# Editing a minibinder against signal recognition particle 19 kDa protein

Target, signal recognition particle 19 kDa protein from Mesangiospermae: MDGGGGDLRSTIKKWNVIYPVYLNSKKTVAEGRRIAASKACPDPTCIEIADCCSHLKIPYAIELDKAYPRDFFQVGRVRVQLKKDDGSPVNPAIKTKKQLMIQIAELVPKHHGRTKKQESAPSSSASGSSKNTKGGKKKK

Starting minibinder: SIYEFLIELLEEADDENEVAVVVQLLVLLMENDDVGDVERIARRIRREVRKKKDLDEDFTEEIFEYLRELLRRKRRNQ

In silico complex, binder last:
């Protein structure tokens, strides 16, 4: 069961926090990016990050009202559970926060682009799957 | 002074967003001051933030890194 839903139990206070800027290829490391620009994605949102966590079977909680402390206009963050109570990884392929962020950043353009109009793919659930490169340009 | 007013707001802030807004306003003022004054105010900000026991650890670390980055810029631009 993924951890979406805003439950504020004391347990999720110990989860890791991902601010969207951490993955944002349009931001510098000084501005808050925490993965290499070549592995990052443009303008990720909390919703997109959460969708990727769901795909990766990582429990998450979206905190839409929590601003990034270096830029309060960037509102929203996602709490993610990397480890179970016994210390083992929730997803054995993802052992660190950085590994998770890299995998999310790889997925965001693919999932987002597949749900977007590739200029044409009207009315189908797979409309964003063939021209993935346009997704990033629309977000400038 | 404006700094004392904002530090008082920081002392009273309980909520992470209140803390974030007040810190960002302080940093905006600090951009225009000498590095020595900036270092002094940054120490006060860190002390007040450390007193707050309900803040998320990643949030707090982001504030501390924000202040370090500001100081790096001020020292480089002297």
């Amino acid at each position: 069961m993924d951890g979406g839903g805003g439950d504020l139990r004391s347990t999720i206070k110990k989860w890791n926090v991902i601010y969207p800027v951490y993955l944002n290829s349009k931001k510098t490391v000084a501005e808050g990016r925490r993965i290499a620009a070549s592995k990052a994605c443009p303008d990720p949102t909390c919703i997109e990050i959460a969708d990727c966590c769901s795909h990766l079977k990582i429990p998450y909680a979206i905190e839409l009202d929590k601003a990034y402390p270096r830029d309060f206009f960037q509102v929203g963050r996602v709490r993610v559970q990397l480890k179970k109570d016994d210390g083992s990884p929730v997803n054995p392929a993802i052992k660190t926060k950085k590994q998770l962020m890299i995998q999310i950043a790889e997925l965001v353009p693919k999932h987002h682009g597949r749900t977007k109009k590739q200029e044409s793919a009207p009315s189908s659930s797979a409309s964003g799957s063939s021209k993935n490169t346009k997704g990033g340009k629309k977000k400038k | 002074s404006i700094y004392e007013f904002l530090i008082e707001l920081l002392e009273e802030a309980d909520d992470e967003n209140e803390v974030a807004v007040v810190v960002q306003l302080l940093v905006l003022l600090m951009e225009n001051d000498d590095v020595g004054d900036v270092e002094r105010i940054a120490r006060r900000i860190r002390r007040e933030v450390r007193k707050k026991k309900d803040l998320d650890e990643d949030f707090t670390e982001e504030i501390f890194e924000y202040l370090r980055e500001l100081l790096r810029r001020k020292r480089r631009n002297q």

All structures and effects on binding described here were computed by a prediction model, and none was measured in the laboratory.

## Step 1: Gln24Glu

For Gln24Glu, the predicted call was worse than the parent sequence, meaning the best design so far. Gln24, on binder helix 2, had hydrogen bonded to the backbone of target Pro69 and Phe72 and lain against the loop from Pro69 to Phe72. Glutamate kept only the bond and packing with Phe72. It has the shape of glutamine but lacks the amide NH2, so the loss of that donor was a likely cause.

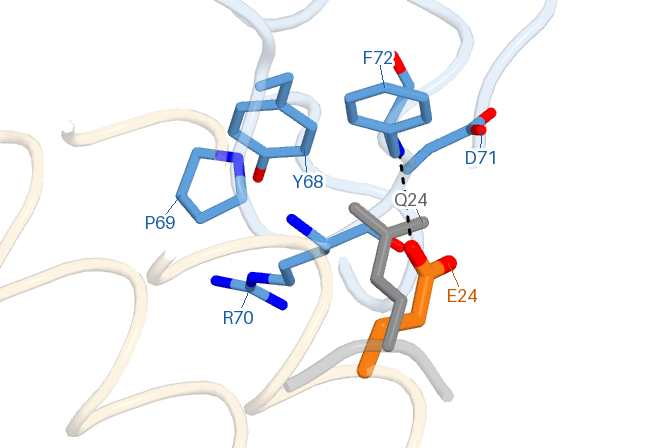
Gln24Glu, with the old side chain in gray, the new one in orange and target residues Tyr68 to Phe72 in blue. Dashes in these pictures mark polar contacts in a single prediction; the text goes by what most predictions agree on, which may be fewer bonds.

## Step 2: Tyr66Gln

Tyr66Gln was modelled as unfavorable for binding the target. On binder helix 4, glutamine rested against target Arg70, as tyrosine had. The differences lay at binder Gln24, which lost its packing with target Pro69 and Asp71 and its hydrogen bond to the Phe72 backbone. The cost may therefore have been indirect.

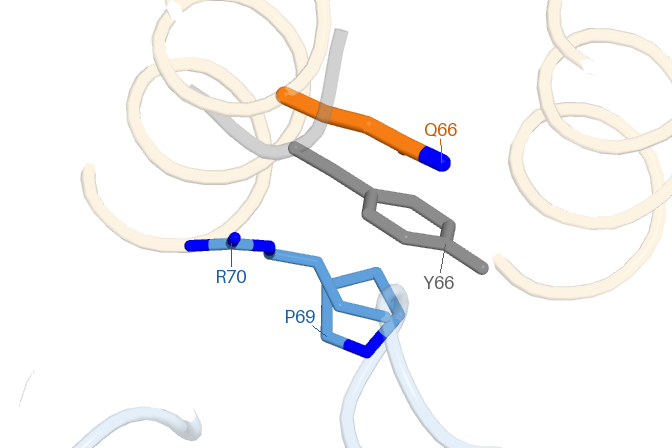
Tyr66Gln beside target Pro69 and Arg70.

## Step 3: Glu62Lys

After Glu62Lys, the binder showed a large loss in predicted affinity relative to the parent sequence. Glu62, on helix 4, had formed salt bridges with target Arg34 and Arg70, hydrogen bonded to Tyr22 and Tyr68, and nestled among those tyrosines, Tyr19 and Pro69. The lysine variant could not be placed reliably on the target, plausibly because it brought a positive charge up against the arginines.

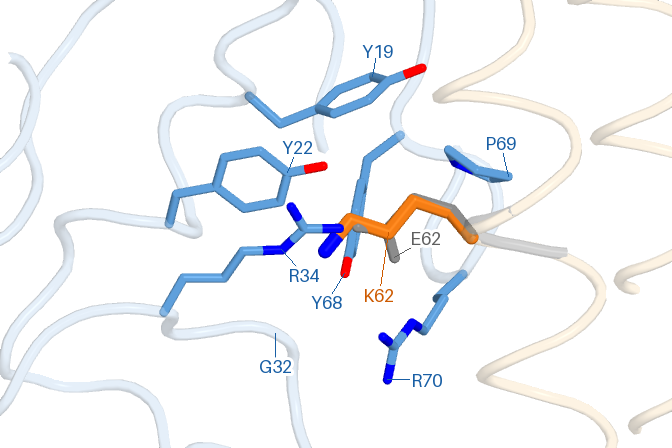
Glu62Lys laid onto the earlier design's pose, among target Tyr22, Arg34, Tyr68 and Arg70.

## Step 4: Asn17Phe

Computed affinity for the target after Asn17Phe was sharply reduced. Asn17, on helix 2, had hydrogen bonded to the backbone of target Asp65 and Ala67. With phenylalanine, no dependable binding arrangement emerged. The ring cannot make those bonds and may also have been too bulky to sit so near the target's main chain.

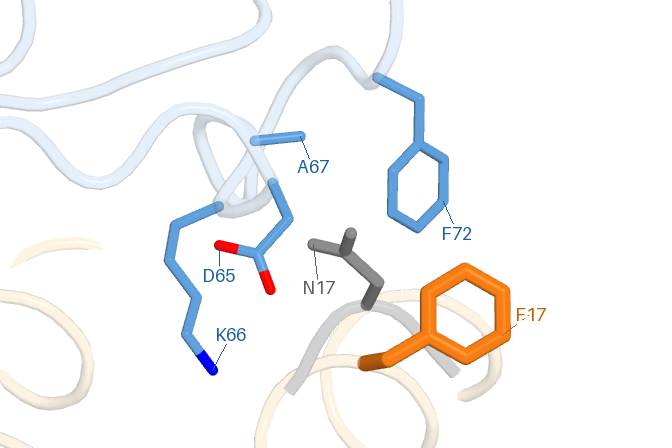
Asn17Phe with target Asp65, Lys66, Ala67 and Phe72.

## Step 5: Gln24Asp

Carrying Gln24Asp, the design was expected to bind far more weakly than the parent sequence. Its position on the target was too uncertain for new contacts to be read. Aspartate is shorter than glutamine and offers a negative charge in place of a donor, which probably made it a poor partner for the backbone carbonyls of target Pro69 and Phe72.

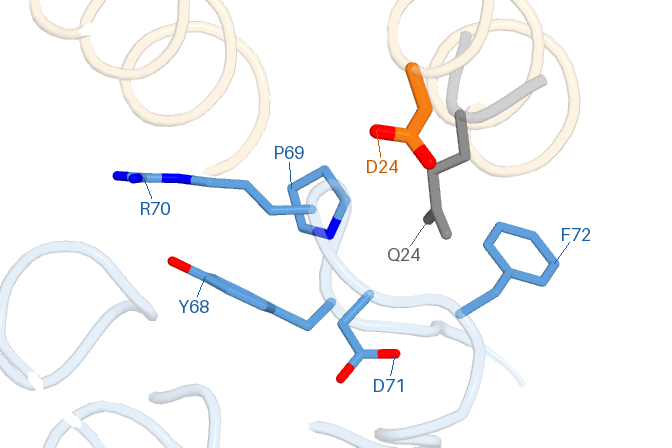
Gln24Asp next to the target loop from Tyr68 to Phe72.

## Step 6: Gln24Thr

The computed verdict on Gln24Thr was worse. Threonine touched target Phe72 but made none of glutamine's backbone hydrogen bonds and gave up the contact with Pro69, Arg70 and Asp71. Its hydroxyl can act as a donor, but on so short a side chain it presumably could not reach the loop.

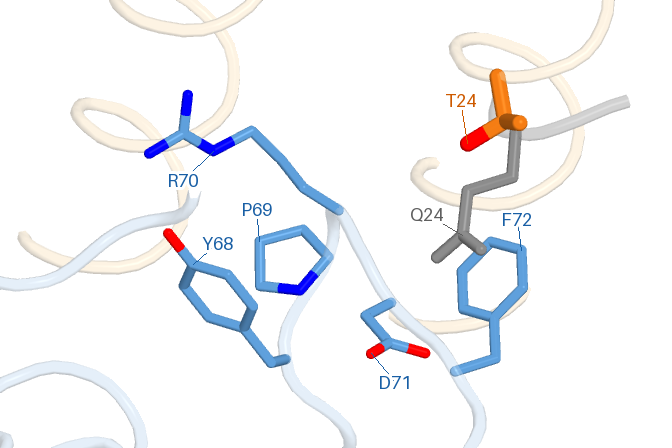
Gln24Thr with target Pro69, Arg70, Asp71 and Phe72.

## Step 7: Glu62Gln

Glu62Gln was predicted to be unfavorable against this target. Glutamine stayed in the same site, against target Tyr22, Tyr68, Pro69 and Arg70, and still hydrogen bonded to Tyr68. The salt bridges to Arg34 and Arg70 and the bond to Tyr22 disappeared, and binder Gln24 lost its packing with target Pro69. A neutral residue cost less than lysine had, which suggested that the site favored negative charge.

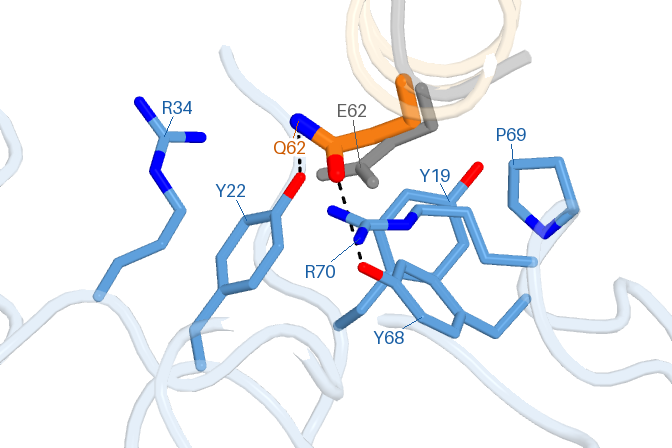
Glu62Gln among target Tyr22, Arg34, Tyr68 and Arg70.

## Step 8: Gln24Met

After Gln24Met, the binder lost modelled affinity relative to the parent sequence. Methionine lay against target Phe72 alone, with no hydrogen bonds to the loop, while binder Ala20 also came into contact with that ring. Nonpolar contact with Phe72 apparently did not make up for the missing amide.

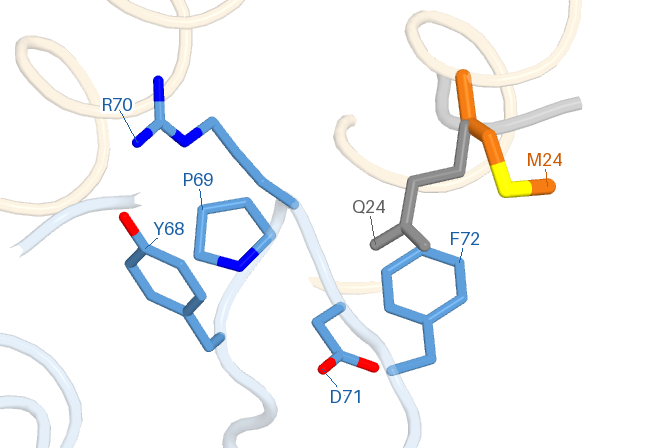
Gln24Met alongside target residues Tyr68 to Phe72.

## Step 9: Tyr66Gly

Predicted affinity for the target after Tyr66Gly was improved, and the edit entered the parent sequence. Tyrosine had leaned on target Arg70, whereas glycine hardly reached it, and binder Glu62 now packed against that arginine. Removing the side chain may have let Arg70 settle against its salt-bridge partner. That reading also fitted glutamine at position 66, which had still occupied the space and brought no benefit.

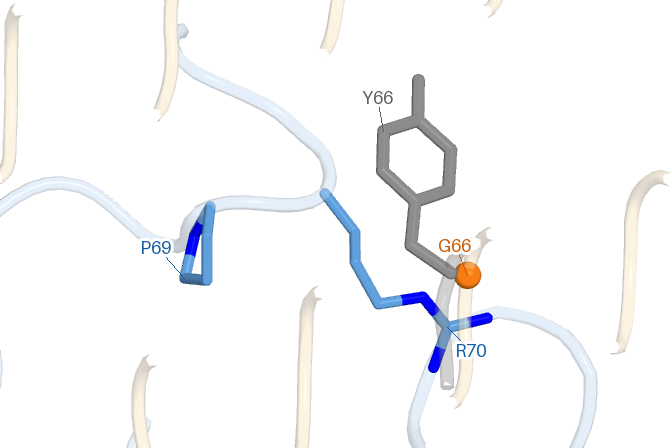
Tyr66Gly near target Pro69 and Arg70.

## Step 10: Ala20Glu

With Ala20Glu, the design was predicted to be a much weaker binder than the parent sequence. Glutamate at this helix 2 position touched target Pro69, as alanine had, but its neighbors suffered. Binder Asn17 lost its hydrogen bond to the backbone of target Ala67, and binder Val21 came away from target Phe72. The larger, charged side chain probably wedged the helix off the loop.

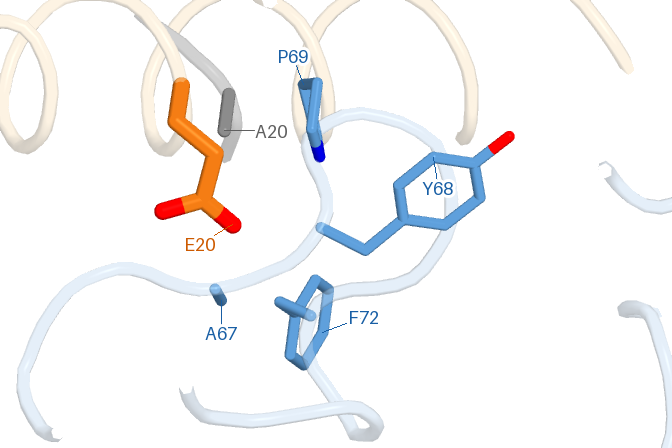
Ala20Glu facing target Ala67, Tyr68, Pro69 and Phe72.

## Step 11: Gln24Asn

For Gln24Asn, the predicted call was better, and the edit was carried forward with Tyr66Gly. Asparagine kept the hydrogen bonds to the backbone of target Pro69 and Phe72, although in this model it shed glutamine's packing with Arg70, Asp71 and Phe72. Together with the earlier edits here, this pointed to the neutral amide as the feature that mattered. The contacts did not show why the shorter amide was preferred, though it has less flexibility to lose on binding.

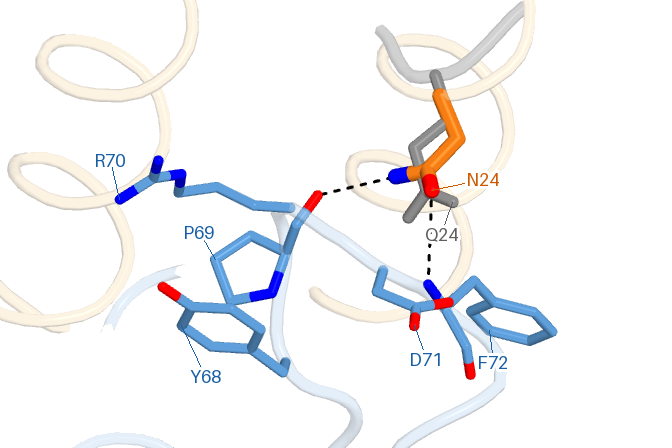
Gln24Asn beside the target loop from Tyr68 to Phe72.

## Step 12: Phe59Trp

Phe59Trp was computed to be strongly unfavorable for binding. On helix 4, the old and new rings alike sat against target Pro69, so the contacts did not explain the drop. The larger indole may have fitted poorly in a space that suited phenylalanine.

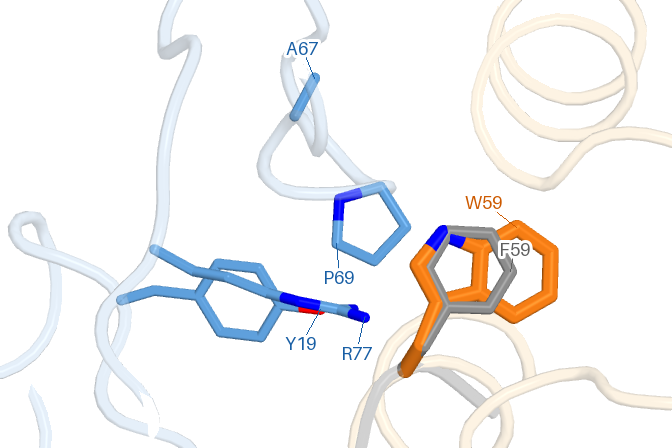
Phe59Trp with target Tyr19, Ala67, Pro69 and Arg77.

## Step 13: Asp58Glu

After Asp58Glu, the binder showed a predicted gain in affinity over the parent sequence, and the edit was kept. Asp58, on helix 4, had touched the target strand residue Val17, hydrogen bonded to its backbone and formed a salt bridge with Lys97. Glutamate retained the salt bridge and the Val17 contact but traded the backbone bond for packing and a hydrogen bond with target Tyr22.

The extra methylene seemed to provide useful reach without sacrificing charge. The gain came despite lost packing between binder Ala20 and target Pro69, and between binder Glu62 and target Arg70.

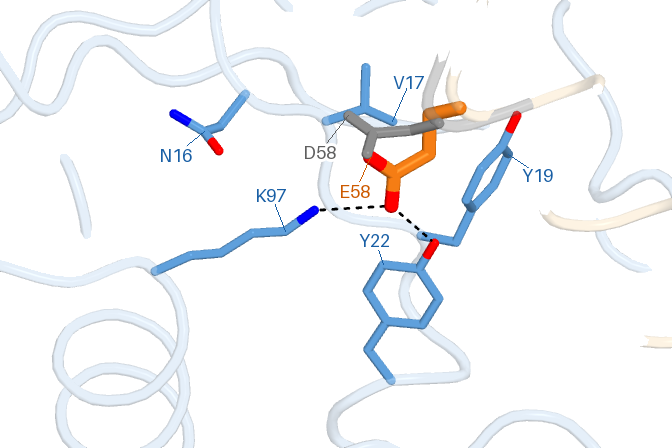
Asp58Glu among target Val17, Tyr19, Tyr22 and Lys97.

## Step 14: Asp56Leu

Modelled affinity for the target after Asp56Leu was greatly reduced. Asp56, in a binder loop, had formed a salt bridge with Arg79 on a target strand. Leucine still met the arginine but could not pair with its charge, which was the likely reason for the loss.

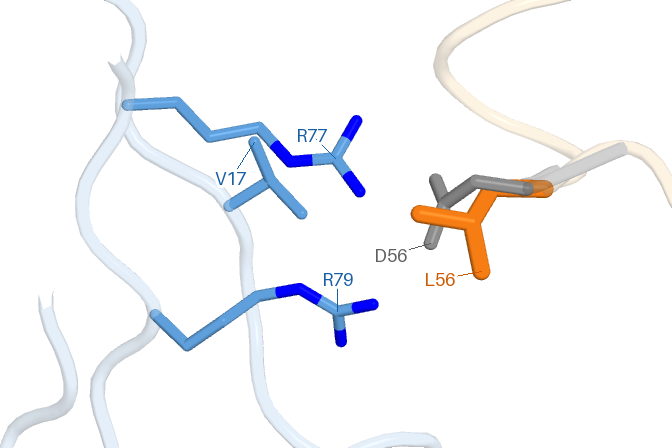
Asp56Leu near target Val17, Arg77 and Arg79.

## Step 15: Glu16Trp

Carrying Glu16Trp, the design was expected to be a far weaker binder than the parent sequence. Glu16, on helix 2, had made a salt bridge with target Arg77, whereas tryptophan simply lay against Arg77 and Lys66. Elsewhere, binder Asp56 picked up a salt bridge to Arg77, and binder Ala20 and Glu58 gained contact with target Pro69 and Tyr19, respectively. These additions apparently could not offset replacing a well-placed acid with a bulky ring.

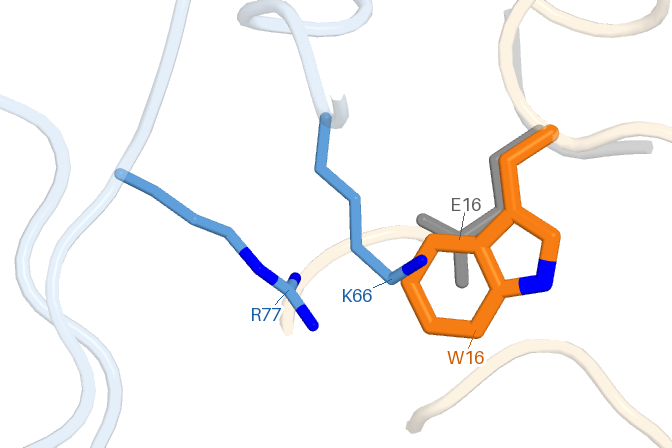
Glu16Trp with target Lys66 and Arg77.

## Step 16: Ala20Ile

The modelled call on Ala20Ile was worse. Alanine had only grazed target Pro69 and Phe72, while isoleucine pressed against them and Ala67. As with glutamate here, binder Asn17 lost its bond to the target Ala67 backbone and binder Val21 lost contact with target Phe72. The same losses from a charged and a nonpolar residue implicated size, with charge perhaps adding to the penalty for glutamate.

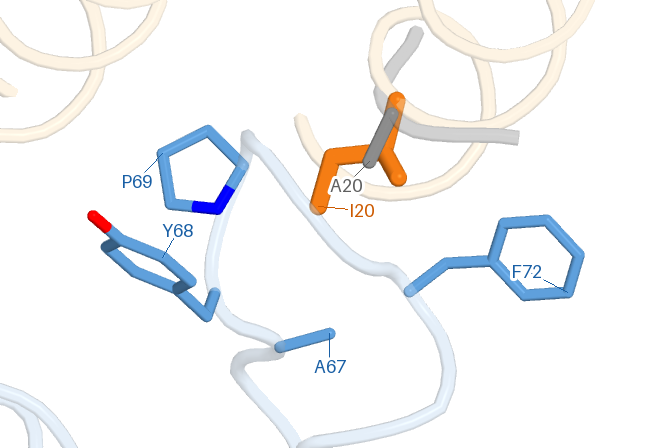
Ala20Ile beside target Ala67, Tyr68, Pro69 and Phe72.

## Step 17: Glu62Asp

Glu62Asp was predicted to be unfavorable for binding the target. Aspartate preserved the salt bridges with target Arg34 and Arg70, the hydrogen bonds to Tyr22 and Tyr68, and the surrounding packing. It even added a backbone hydrogen bond with Arg70, so no missing contact accounted for the result. The shorter side chain may have reached the same partners with poorer geometry.

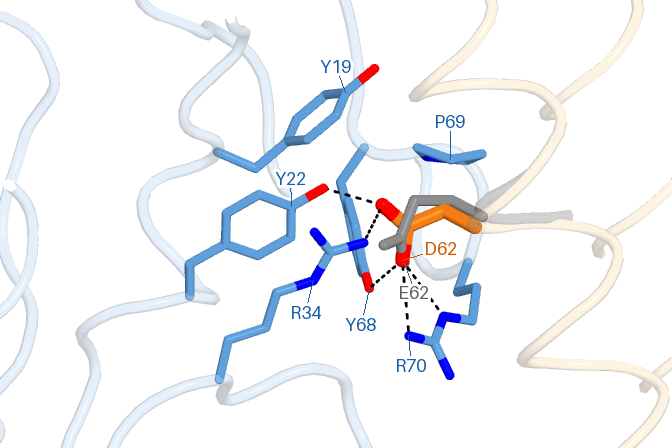
Glu62Asp among target Tyr22, Arg34, Tyr68, Pro69 and Arg70.

## Step 18: Ile63Val

After Ile63Val, computed affinity was about level with the parent sequence, which kept isoleucine. Either residue at this helix 4 position rested on target Pro69, and with valine, binder Glu58 gained contact with target Tyr19. The extra carbon of isoleucine seemed to matter little.

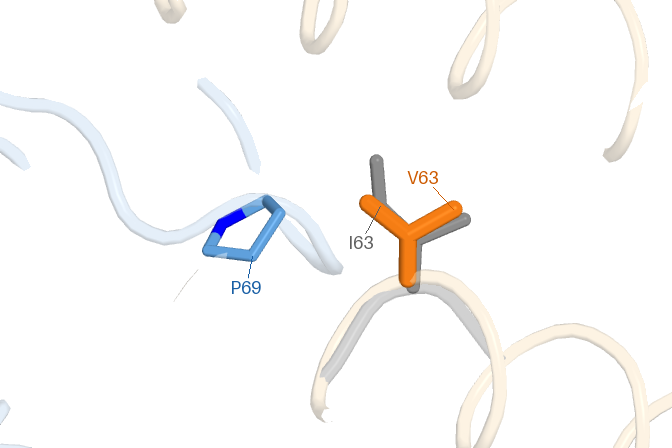
Ile63Val next to target Pro69.

## Step 19: Val21Ile

Predicted affinity for the target after Val21Ile was essentially unchanged, and valine stayed. From helix 2, isoleucine met target Phe72 just as valine had, suggesting that either branched nonpolar side chain could serve.

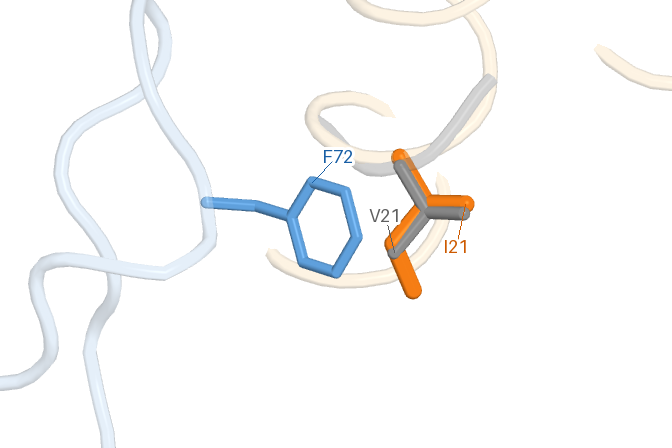
Val21Ile next to target Phe72.

## The final design

The best design combined Gln24Asn, Asp58Glu and Tyr66Gly. It was predicted to bind far better than the starting minibinder, and its interface was modelled with confidence.

Final sequence: SIYEFLIELLEEADDENEVAVVVNLLVLLMENDDVGDVERIARRIRREVRKKKDLDEEFTEEIFEGLRELLRRKRRNQ

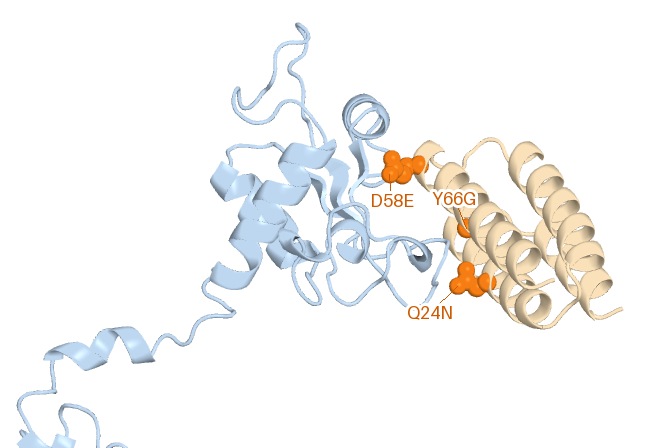
The whole final complex, with the target in pale blue, the binder in pale orange and the side chains that differ from the start as orange spheres.

## What the target wanted from a binder

The predictions favored neutral amides facing the backbone of the target loop from Asp65 to Phe72. Binder Asn17 bonded to Asp65 and Ala67, and binder Asn24 to Pro69 and Phe72. Nonpolar side chains completed the hold on this loop, with binder Phe59 and isoleucine or valine at 63 against target Pro69, and valine or isoleucine at 21 against target Phe72.

Around the loop, the predictions favored acids opposite the target's basic residues: binder Glu16 for Arg77, Asp56 for Arg79, Glu58 for Lys97, and Glu62 for Arg34 and Arg70. Glutamate was preferred to aspartate at 58 and 62, where it also hydrogen bonded to target tyrosines. Binder positions 20 and 66 did best with the smallest residues tried, alanine and glycine.

The predictions argued against removing or reversing the charge at binder positions 16, 56 and 62, giving up the amides at 17 and 24, and adding bulk at 20 or 59. Extra contacts alone were a poor guide to predicted affinity, which appeared to depend more on matching charge, hydrogen bonding and side-chain length to each site.